# Nanobody mutations against the UPF0102 protein NSCAC_1430

The target is the UPF0102 protein NSCAC_1430 from Candidatus Nitrosacidococcus tergens.

Target sequence: MNKNMNKGIQAEQLACDYLLAYGLSLIQRNYRCPYGEIDLIMEDRDSLIFIEVRYRTHNSFGSALESITTIKQHKIITTAQHYLHKMERIDKPCRFDAIGITPKQGGNSRIIWLVNAFQLN

Starting nanobody, the first reference: DVQLVESGGGLVQPGGSLRLSCAASESVVSLNAMAWYRQGPGEQRELVAVIGTKGYTFYADSVKGRFTISRDNAKNMVYLLMSNLRPEDTAVYYCNRRGQDPWGQGTQVTVSS

Co-folded model of the target and the binder:
């Protein structure tokens, strides 16, 4: 294993593999614009899904699925709107999901998928 | 109502193999990604493997290279072939779609020398 991989890259790959197995299709990883970034952009049939991947240890104020801050939500939404405009997909249904990854001591990470983790409002 | 019936568990020595089966009522397997979970004593259920309708698979790190998930859509069955078993694989094993109610009774796997 290349020891230079960080836990964020490993968490993103784990989330991607998990969602692929559950039937989503990968469109793009790590989309960036001046307003922010989106970890994964995937598709479920006719809907675009913008995915935030969260990696948390046990001790950080609760679970890995603790609320994404209002500031972070705004950045993700603005970045998604930039993507939709740039790719001419403004009419496409979309949603925002989160994947929480919590390491288990001496074992496998716990993966929690929160559908519609936050809304455009 | 969907019913999920797990079978094939048992007592096995370390290094041994077992094949678990999951029979689902109705056509659940052909229409959904299916997963195996396990729950050790005093622990929460944890995801072991997933197989999607298109054949993509996911495995927890602790079982990669040792376990193989498969499906038979015509028989509405999901399988977990477990090889090179270790004592830490001891658990009740469940099949499910996305960790949702209802759960089956599970099948006990005990790895002990």
């Amino acid at each position: 294993m290349n020891k230079n991989m960080n836990k964020g890259i490993q968490a993103e790959q784990l989330a991607c593999d998990y969602l692929l197995a559950y039937g989503l299709s990968l469109i793009q990883r790590n989309y960036r614009c001046p307003y922010g970034e989106i970890d994964l952009i995937m598709e479920d049939r006719d809907s675009l899904i913008f995915i935030e991947v969260r990696y948390r240890t046990h001790n950080s104020f609760g679970s890995a699925l603790e609320s994404i801050t209002t500031i972070k939500q705004h950045k993700i939404i603005t970045t998604a709107q930039h993507y939709l405009h740039k790719m001419e997909r403004i009419d496409k249904p979309c949603r925002f999901d989160a994947i929480g990854i919590t390491p288990k001591q001496g074992g496998n990470s716990r993966i929690i998928w929160l559908v519609n983790a936050f809304q455009l409002n | 109502d969907v019913q999920l019936v797990e079978s094939g568990g048992g007592l096995v020595q370390p290094g041994g193999s077992l094949r678990l089966s999951c029979a689902a009522s109705e056509s659940v397997v052909s229409l959904n990604a299916m997963a195996w979970y396990r729950q050790g004593p005093g622990e929460q259920r944890e995801l072991v493997a997933v197989i999607g309708t298109k054949g993509y698979t996911f495995y927890a790190d602790s079982v990669k290279g040792r376990f193989t998930i498969s499906r038979d859509n015509a028989k509405n069955m999901v399988y977990l072939l477990m090889s090179n078993l270790r004592p830490e694989d001891t658990a009740v094993y469940y099949c499910n779609r996305r960790g949702q109610d209802p759960w089956g009774q599970g099948t006990q796997v005990t790895v002990s020398s």

All structures and changes in binding described here are computed predictions, unconfirmed by experiment.

1. What does Y56I do in the nanobody's CDR2, where the tyrosine rests against target L20? The mutant ranks better and becomes the reference. I56 keeps the contact with L20 and adds its neighbour on the target helix, A21. A compact, branched hydrocarbon probably fits this small nonpolar patch more closely than a long aromatic side chain.

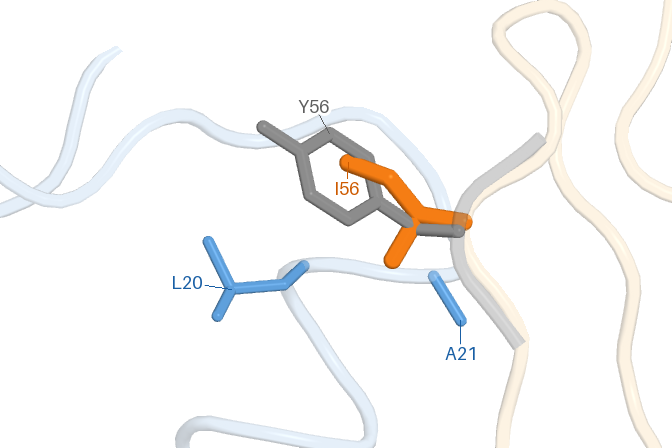
Y56I beside target L20 and A21, with the old side chain in gray, the new one in orange and target residues in blue. Here and below, any dashes link polar atoms that lie close in one sampled model; some don't hold up in repeat predictions, and the text doesn't count them.

2. Does V28I/G99E matter, given that neither V28 in CDR1 nor G99 in CDR3 has a lasting contact with the target? Predicted affinity rises, and both mutations are carried forward. I28 still has no regular partner, while E99 forms a salt bridge with target R110. The new charge pair is the likelier cause, although this mutant alone cannot separate the two mutations.

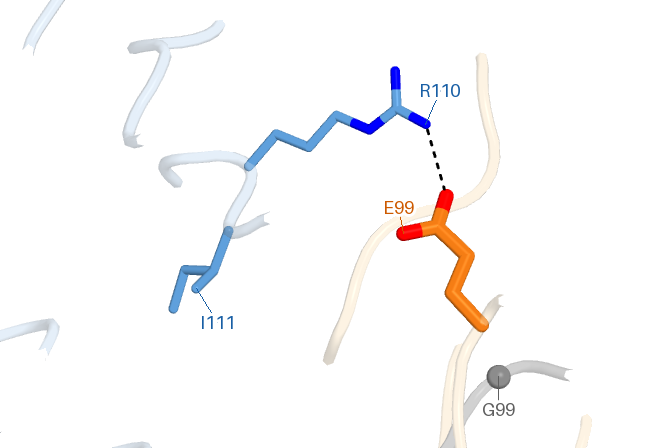
G99E with target R110 and I111.

3. How does G52R/F58Y fare in CDR2, where G52 grazes target A21 and F58 lies against target L14, D17, Y18 and I111? It ranks far worse than the reference, and no reliable bound arrangement emerges. Arginine may be too large for the space at 52, or the added hydroxyl may be unwelcome at 58. Either or both could be responsible.

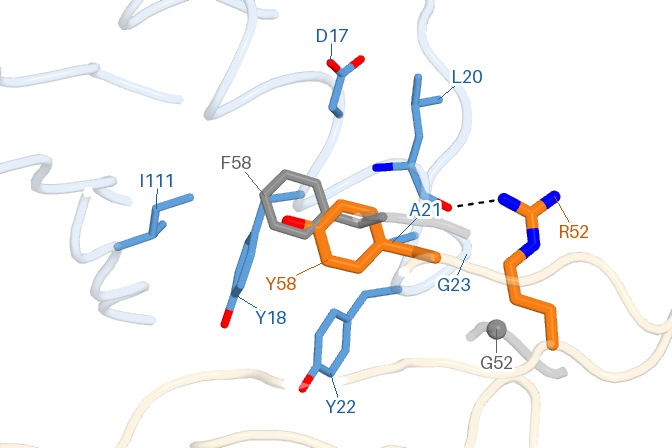
G52R/F58Y with nearby target residues, including D17, Y18, A21 and I111.

4. What follows from A33P, at a CDR1 alanine that touches target Y22? Predicted binding is essentially unchanged, so the reference keeps A33. Proline also meets Y22, while nanobody R98 loses its packing against that ring. Either small nonpolar residue seems able to serve at 33.

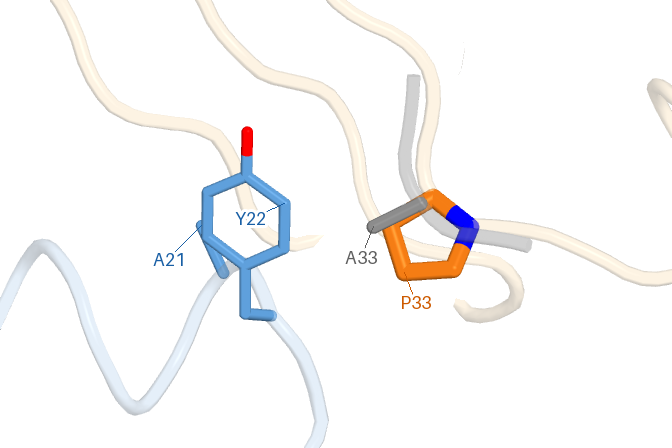
A33P beside target A21 and Y22.

5. CDR3 residue R98 leans on target Y22 and W113, so what is the effect of R98L? The mutation is predicted to destabilize the complex severely and is dropped. The nanobody can no longer be placed with confidence. Leucine might look suited to aromatic neighbours, but it lacks arginine's reach and positive charge, either of which may matter here.

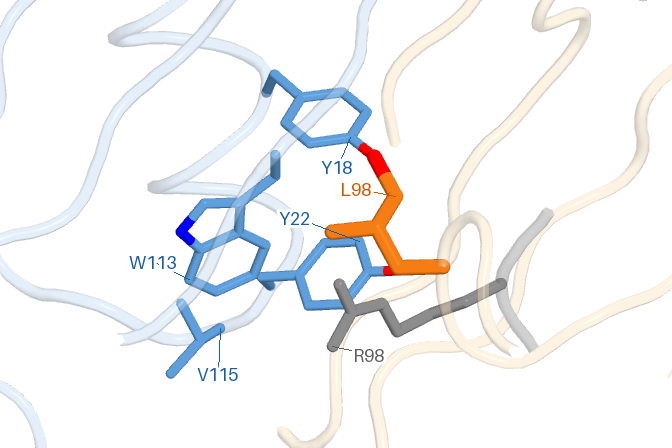
R98L with target Y18, Y22, W113 and V115.

6. What happens when F58N puts an amide in place of the ring that meets target L14, D17, Y18 and I111? Predicted affinity falls sharply, and F58 stays. There is no dependable model of the new contacts. A small polar side chain probably cannot cover this largely hydrophobic surface, which spans a helix and a strand.

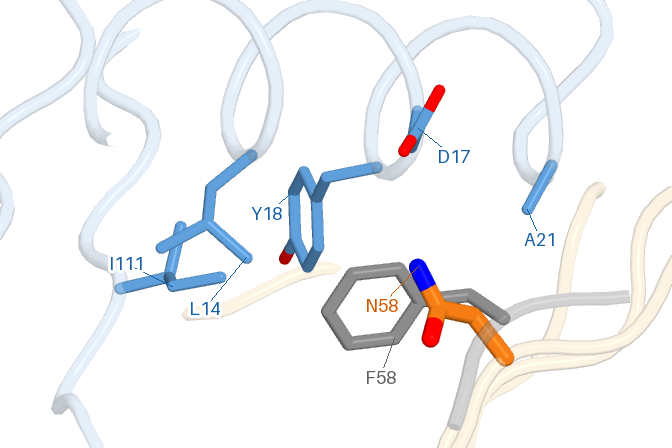
F58N among target L14, D17, Y18, A21 and I111.

7. How does V50F/E99W compare, when V50 in CDR2 sits against target A21 and Y22 and E99 pairs with target R110? The pair is expected to hurt badly, and neither mutation is kept. The binding geometry becomes uncertain. Tryptophan cannot make the salt bridge, and phenylalanine may crowd the target helix, but their separate costs are unknown.

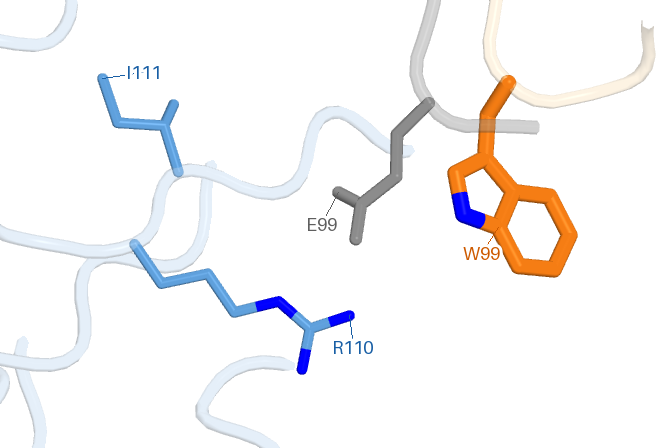
E99W near target R110 and I111, with the mutant laid onto the reference's pose.

8. What does F58R do at the site lined by target L14, Y18, I111 and the acidic D17? This mutant ranks far worse and is set aside. No convincing complex is modelled, so nothing supports a salt bridge to D17. As with asparagine, the likely problem is a polar group replacing a ring among mostly hydrophobic neighbours.

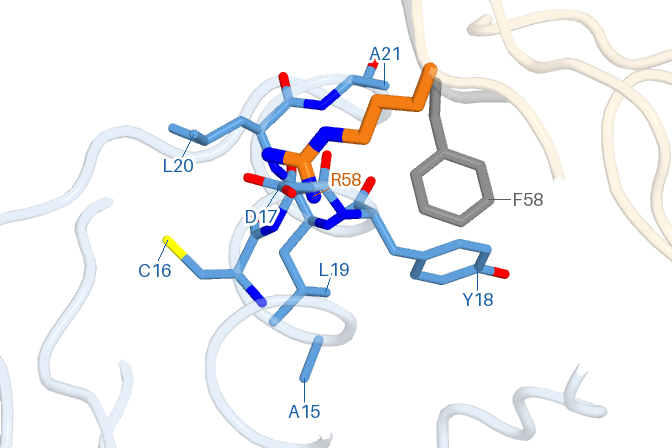
F58R laid onto the reference's pose, beside target residues A15 through A21.

9. What comes of I56V/F58W, which shrinks the side chain on target L20 and A21 and enlarges the ring on target L14, D17, Y18 and I111? It is predicted to impair binding greatly, so the reference stands. Its contacts cannot be assigned reliably. Tryptophan may overfill its site and valine may cover less of the helix, though the result singles out neither.

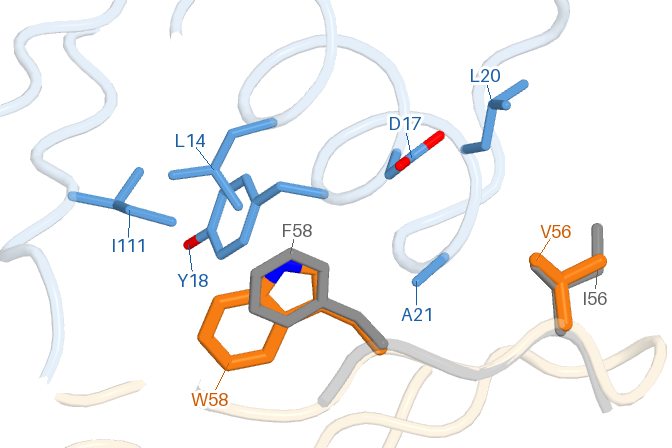
I56V/F58W with target L14, D17, Y18, L20, A21 and I111.

10. And I56F/F58L, which puts a ring at the position facing target L20 and A21 and removes the one facing L14, D17, Y18 and I111? Predicted affinity falls steeply, and both mutations are discarded. Again there is no trustworthy placement on the target. Both positions remain hydrophobic, which suggests that shape matters at one or both.

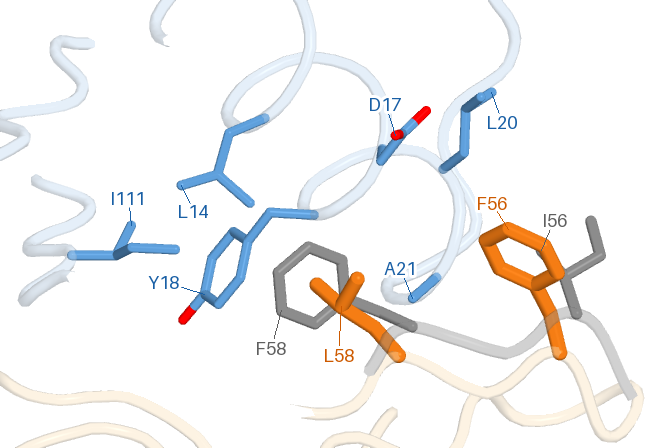
I56F/F58L with target L14, D17, Y18, L20, A21 and I111.

11. What is the effect of R97M in CDR3, where the arginine has a backbone hydrogen bond with target Y22? The mutation is predicted to stabilize the complex and joins the reference. M97 keeps the hydrogen bond, while neighbouring R98 loses its packing against Y22. These contacts do not explain the gain.

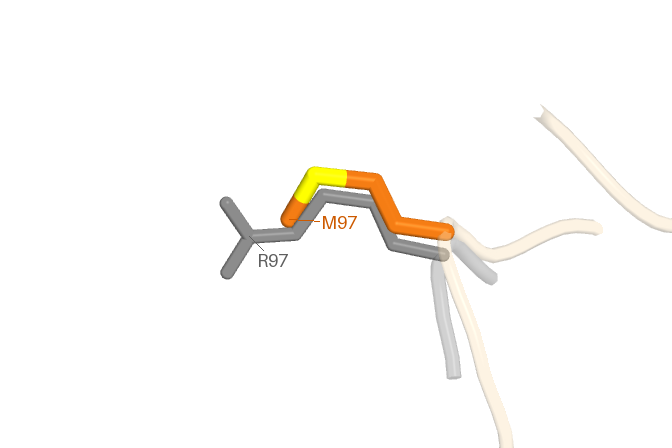
R97M, with no target residue close enough to be drawn.

12. How does F58I fare, trading the ring against target L14, D17, Y18 and I111 for a branched hydrocarbon? It ranks far worse than the new reference and is not adopted. The prediction settles on no clear binding mode. Hydrophobicity alone appears insufficient at 58, perhaps because isoleucine lacks phenylalanine's reach and flat face.

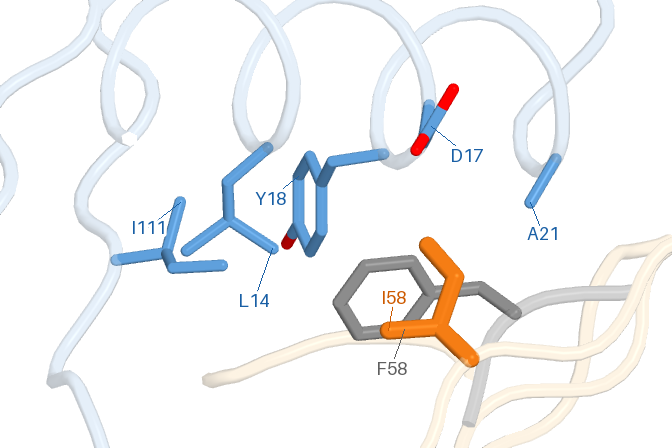
F58I among target L14, D17, Y18, A21 and I111.

13. What does F58Y do by itself, adding a hydroxyl to the ring that contacts target L14, D17, Y18 and I111? It is expected to hurt, though less severely than the other single mutations here, and F58 remains. Y58 touches the same residues, and framework E43 gains a salt bridge with target K104. The ring probably preserves the fit, while the hydroxyl may be cramped or costly to withdraw from water.

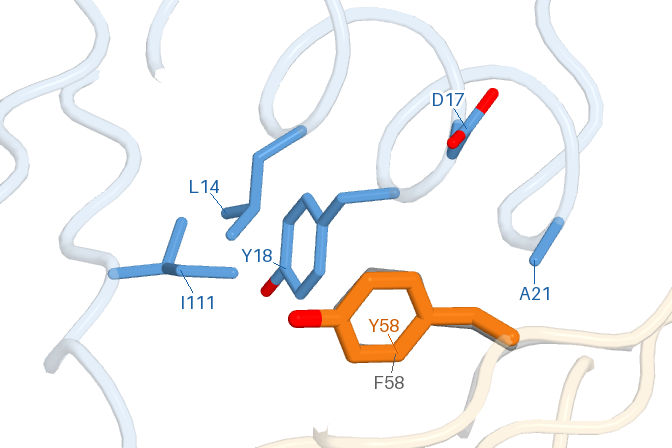
F58Y among target L14, D17, Y18, A21 and I111.

14. Nanobody G52 only brushes target A21, so what does G52A change? Predicted affinity falls a long way, and glycine is retained. No bound structure can be trusted for this mutant. There may be no room for even a methyl group, or CDR2 may need a backbone shape that favors glycine. Either explanation would also fit the arginine in mutant 3.

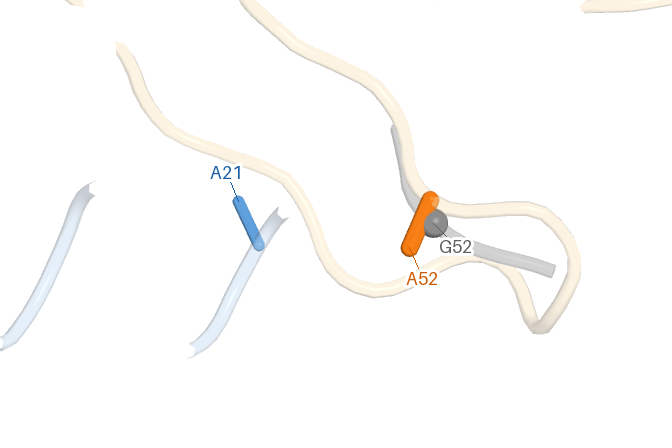
G52A beside target A21.

15. What happens when E99G restores the starting glycine in place of the glutamate paired with target R110? The reversal is predicted to destabilize the complex strongly, so E99 stays. G99 makes no persistent contact, and renewed packing of nanobody R98 against target W113 does not compensate. Because I28 is still present, this mutant isolates the glutamate and suggests that its salt bridge matters a great deal.

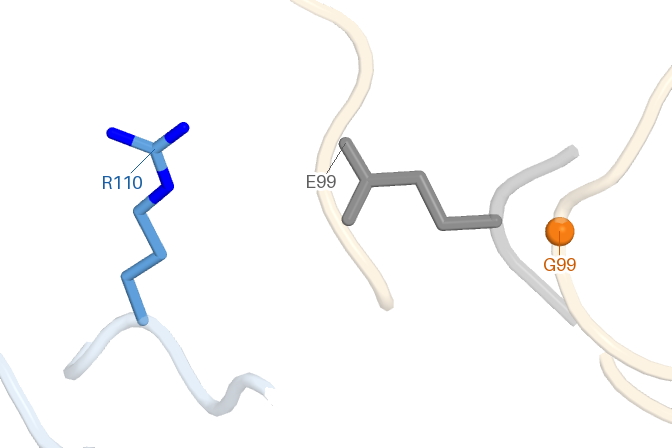
E99G beside target R110.

16. Does I56L make a difference, replacing the isoleucine on target L20 and A21 with its isomer? The mutant ranks worse, and the reference keeps I56. Leucine reaches both residues, and nanobody E43 gains a salt bridge with target K104, so the contacts do not account for the loss. Isoleucine branches closer to the backbone, which may give a snugger fit.

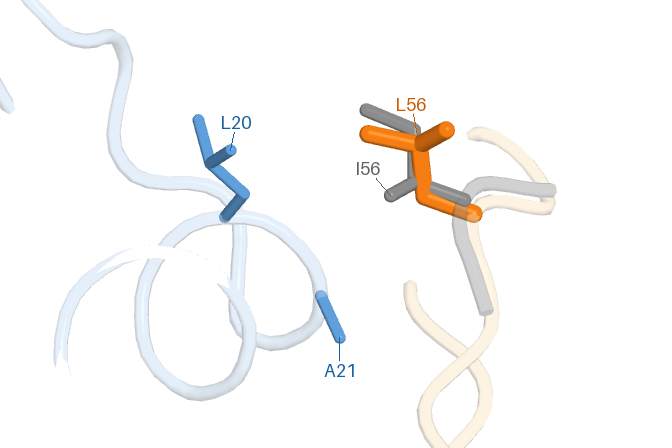
I56L beside target L20 and A21.

17. How does R98K compare, now that R98 makes only glancing contact with target Y22? It ranks about level with the reference, which keeps arginine. Lysine skims Y22 in the same way. Taken with R98L, this suggests that a long, positively charged side chain matters more than close packing, although no charged partner is evident.

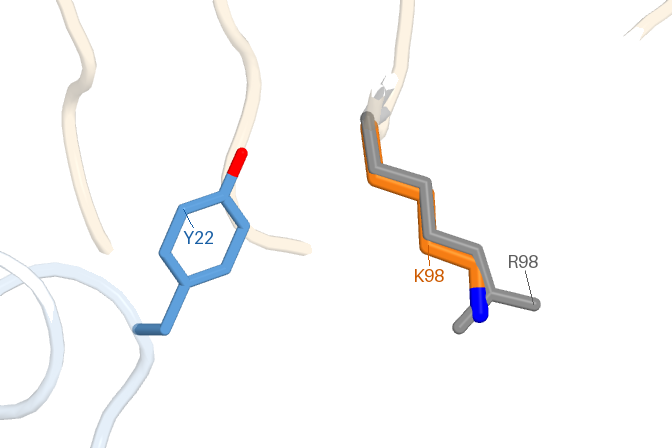
R98K beside target Y22.

18. What results from I56T/Q100E, where I56 covers target L20 and A21 and Q100 in CDR3 has no lasting target contact? The pair is predicted to impair binding heavily and is left out. T56 keeps A21 but loses L20, E100 finds no steady partner, and nanobody R98 regains packing against target Y22 and W113. Reduced hydrophobic cover at 56 is a plausible cause, but the added negative charge at 100 could also contribute.

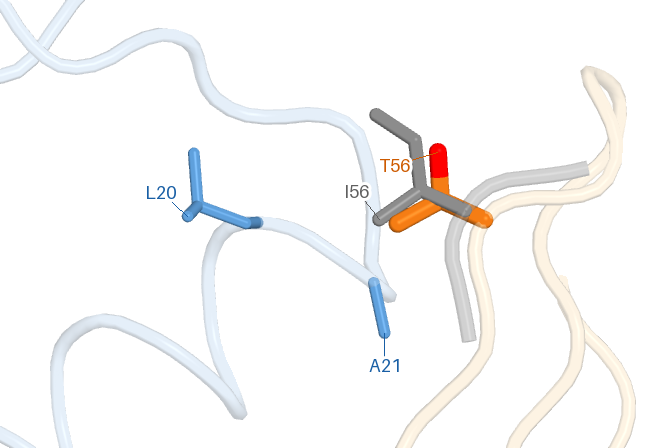
I56T beside target L20 and A21.

The best design overall is mutant 11, which carries V28I/Y56I/R97M/G99E. It ranks far better than the starting nanobody, and its interface is predicted with confidence.

Final sequence: DVQLVESGGGLVQPGGSLRLSCAASESIVSLNAMAWYRQGPGEQRELVAVIGTKGITFYADSVKGRFTISRDNAKNMVYLLMSNLRPEDTAVYYCNMREQDPWGQGTQVTVSS

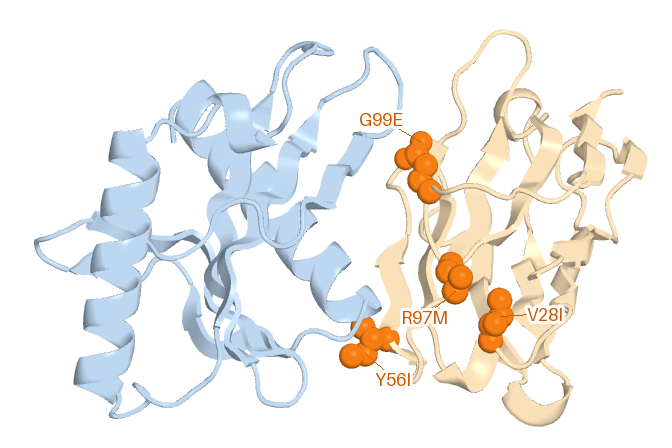
The whole final complex, with the target in pale blue, the nanobody in pale orange and side chains that differ from the start as orange spheres.

The predictions favor a binder that fits nonpolar side chains closely against the target helix from L14 to Y22. In CDR2, that means phenylalanine at 58 against target L14, D17, Y18 and I111, isoleucine at 56 against L20 and A21, and glycine at 52. Nanobody A33, L47 and V50 complete the cover of the helix, with proline tolerated at 33. Framework residues E46, A60, D61 and S62 meet the target loop at N108, though no mutant tests their contribution.

In CDR3, the predictions favor glutamate at 99 to pair with target R110, arginine or lysine at 98, and methionine over arginine at 97, where the backbone hydrogen bond with target Y22 persists. I28 in CDR1 has no demonstrated benefit of its own.

The changes predicted to be worth avoiding are replacing F58, even with tyrosine, adding a side chain at 52, placing leucine at 56 or 98, and removing the acidic side chain at 99. Phenylalanine at 50, glutamate at 100, and valine, phenylalanine or threonine at 56 appear only in poorly ranked double mutants, so their individual effects remain uncertain.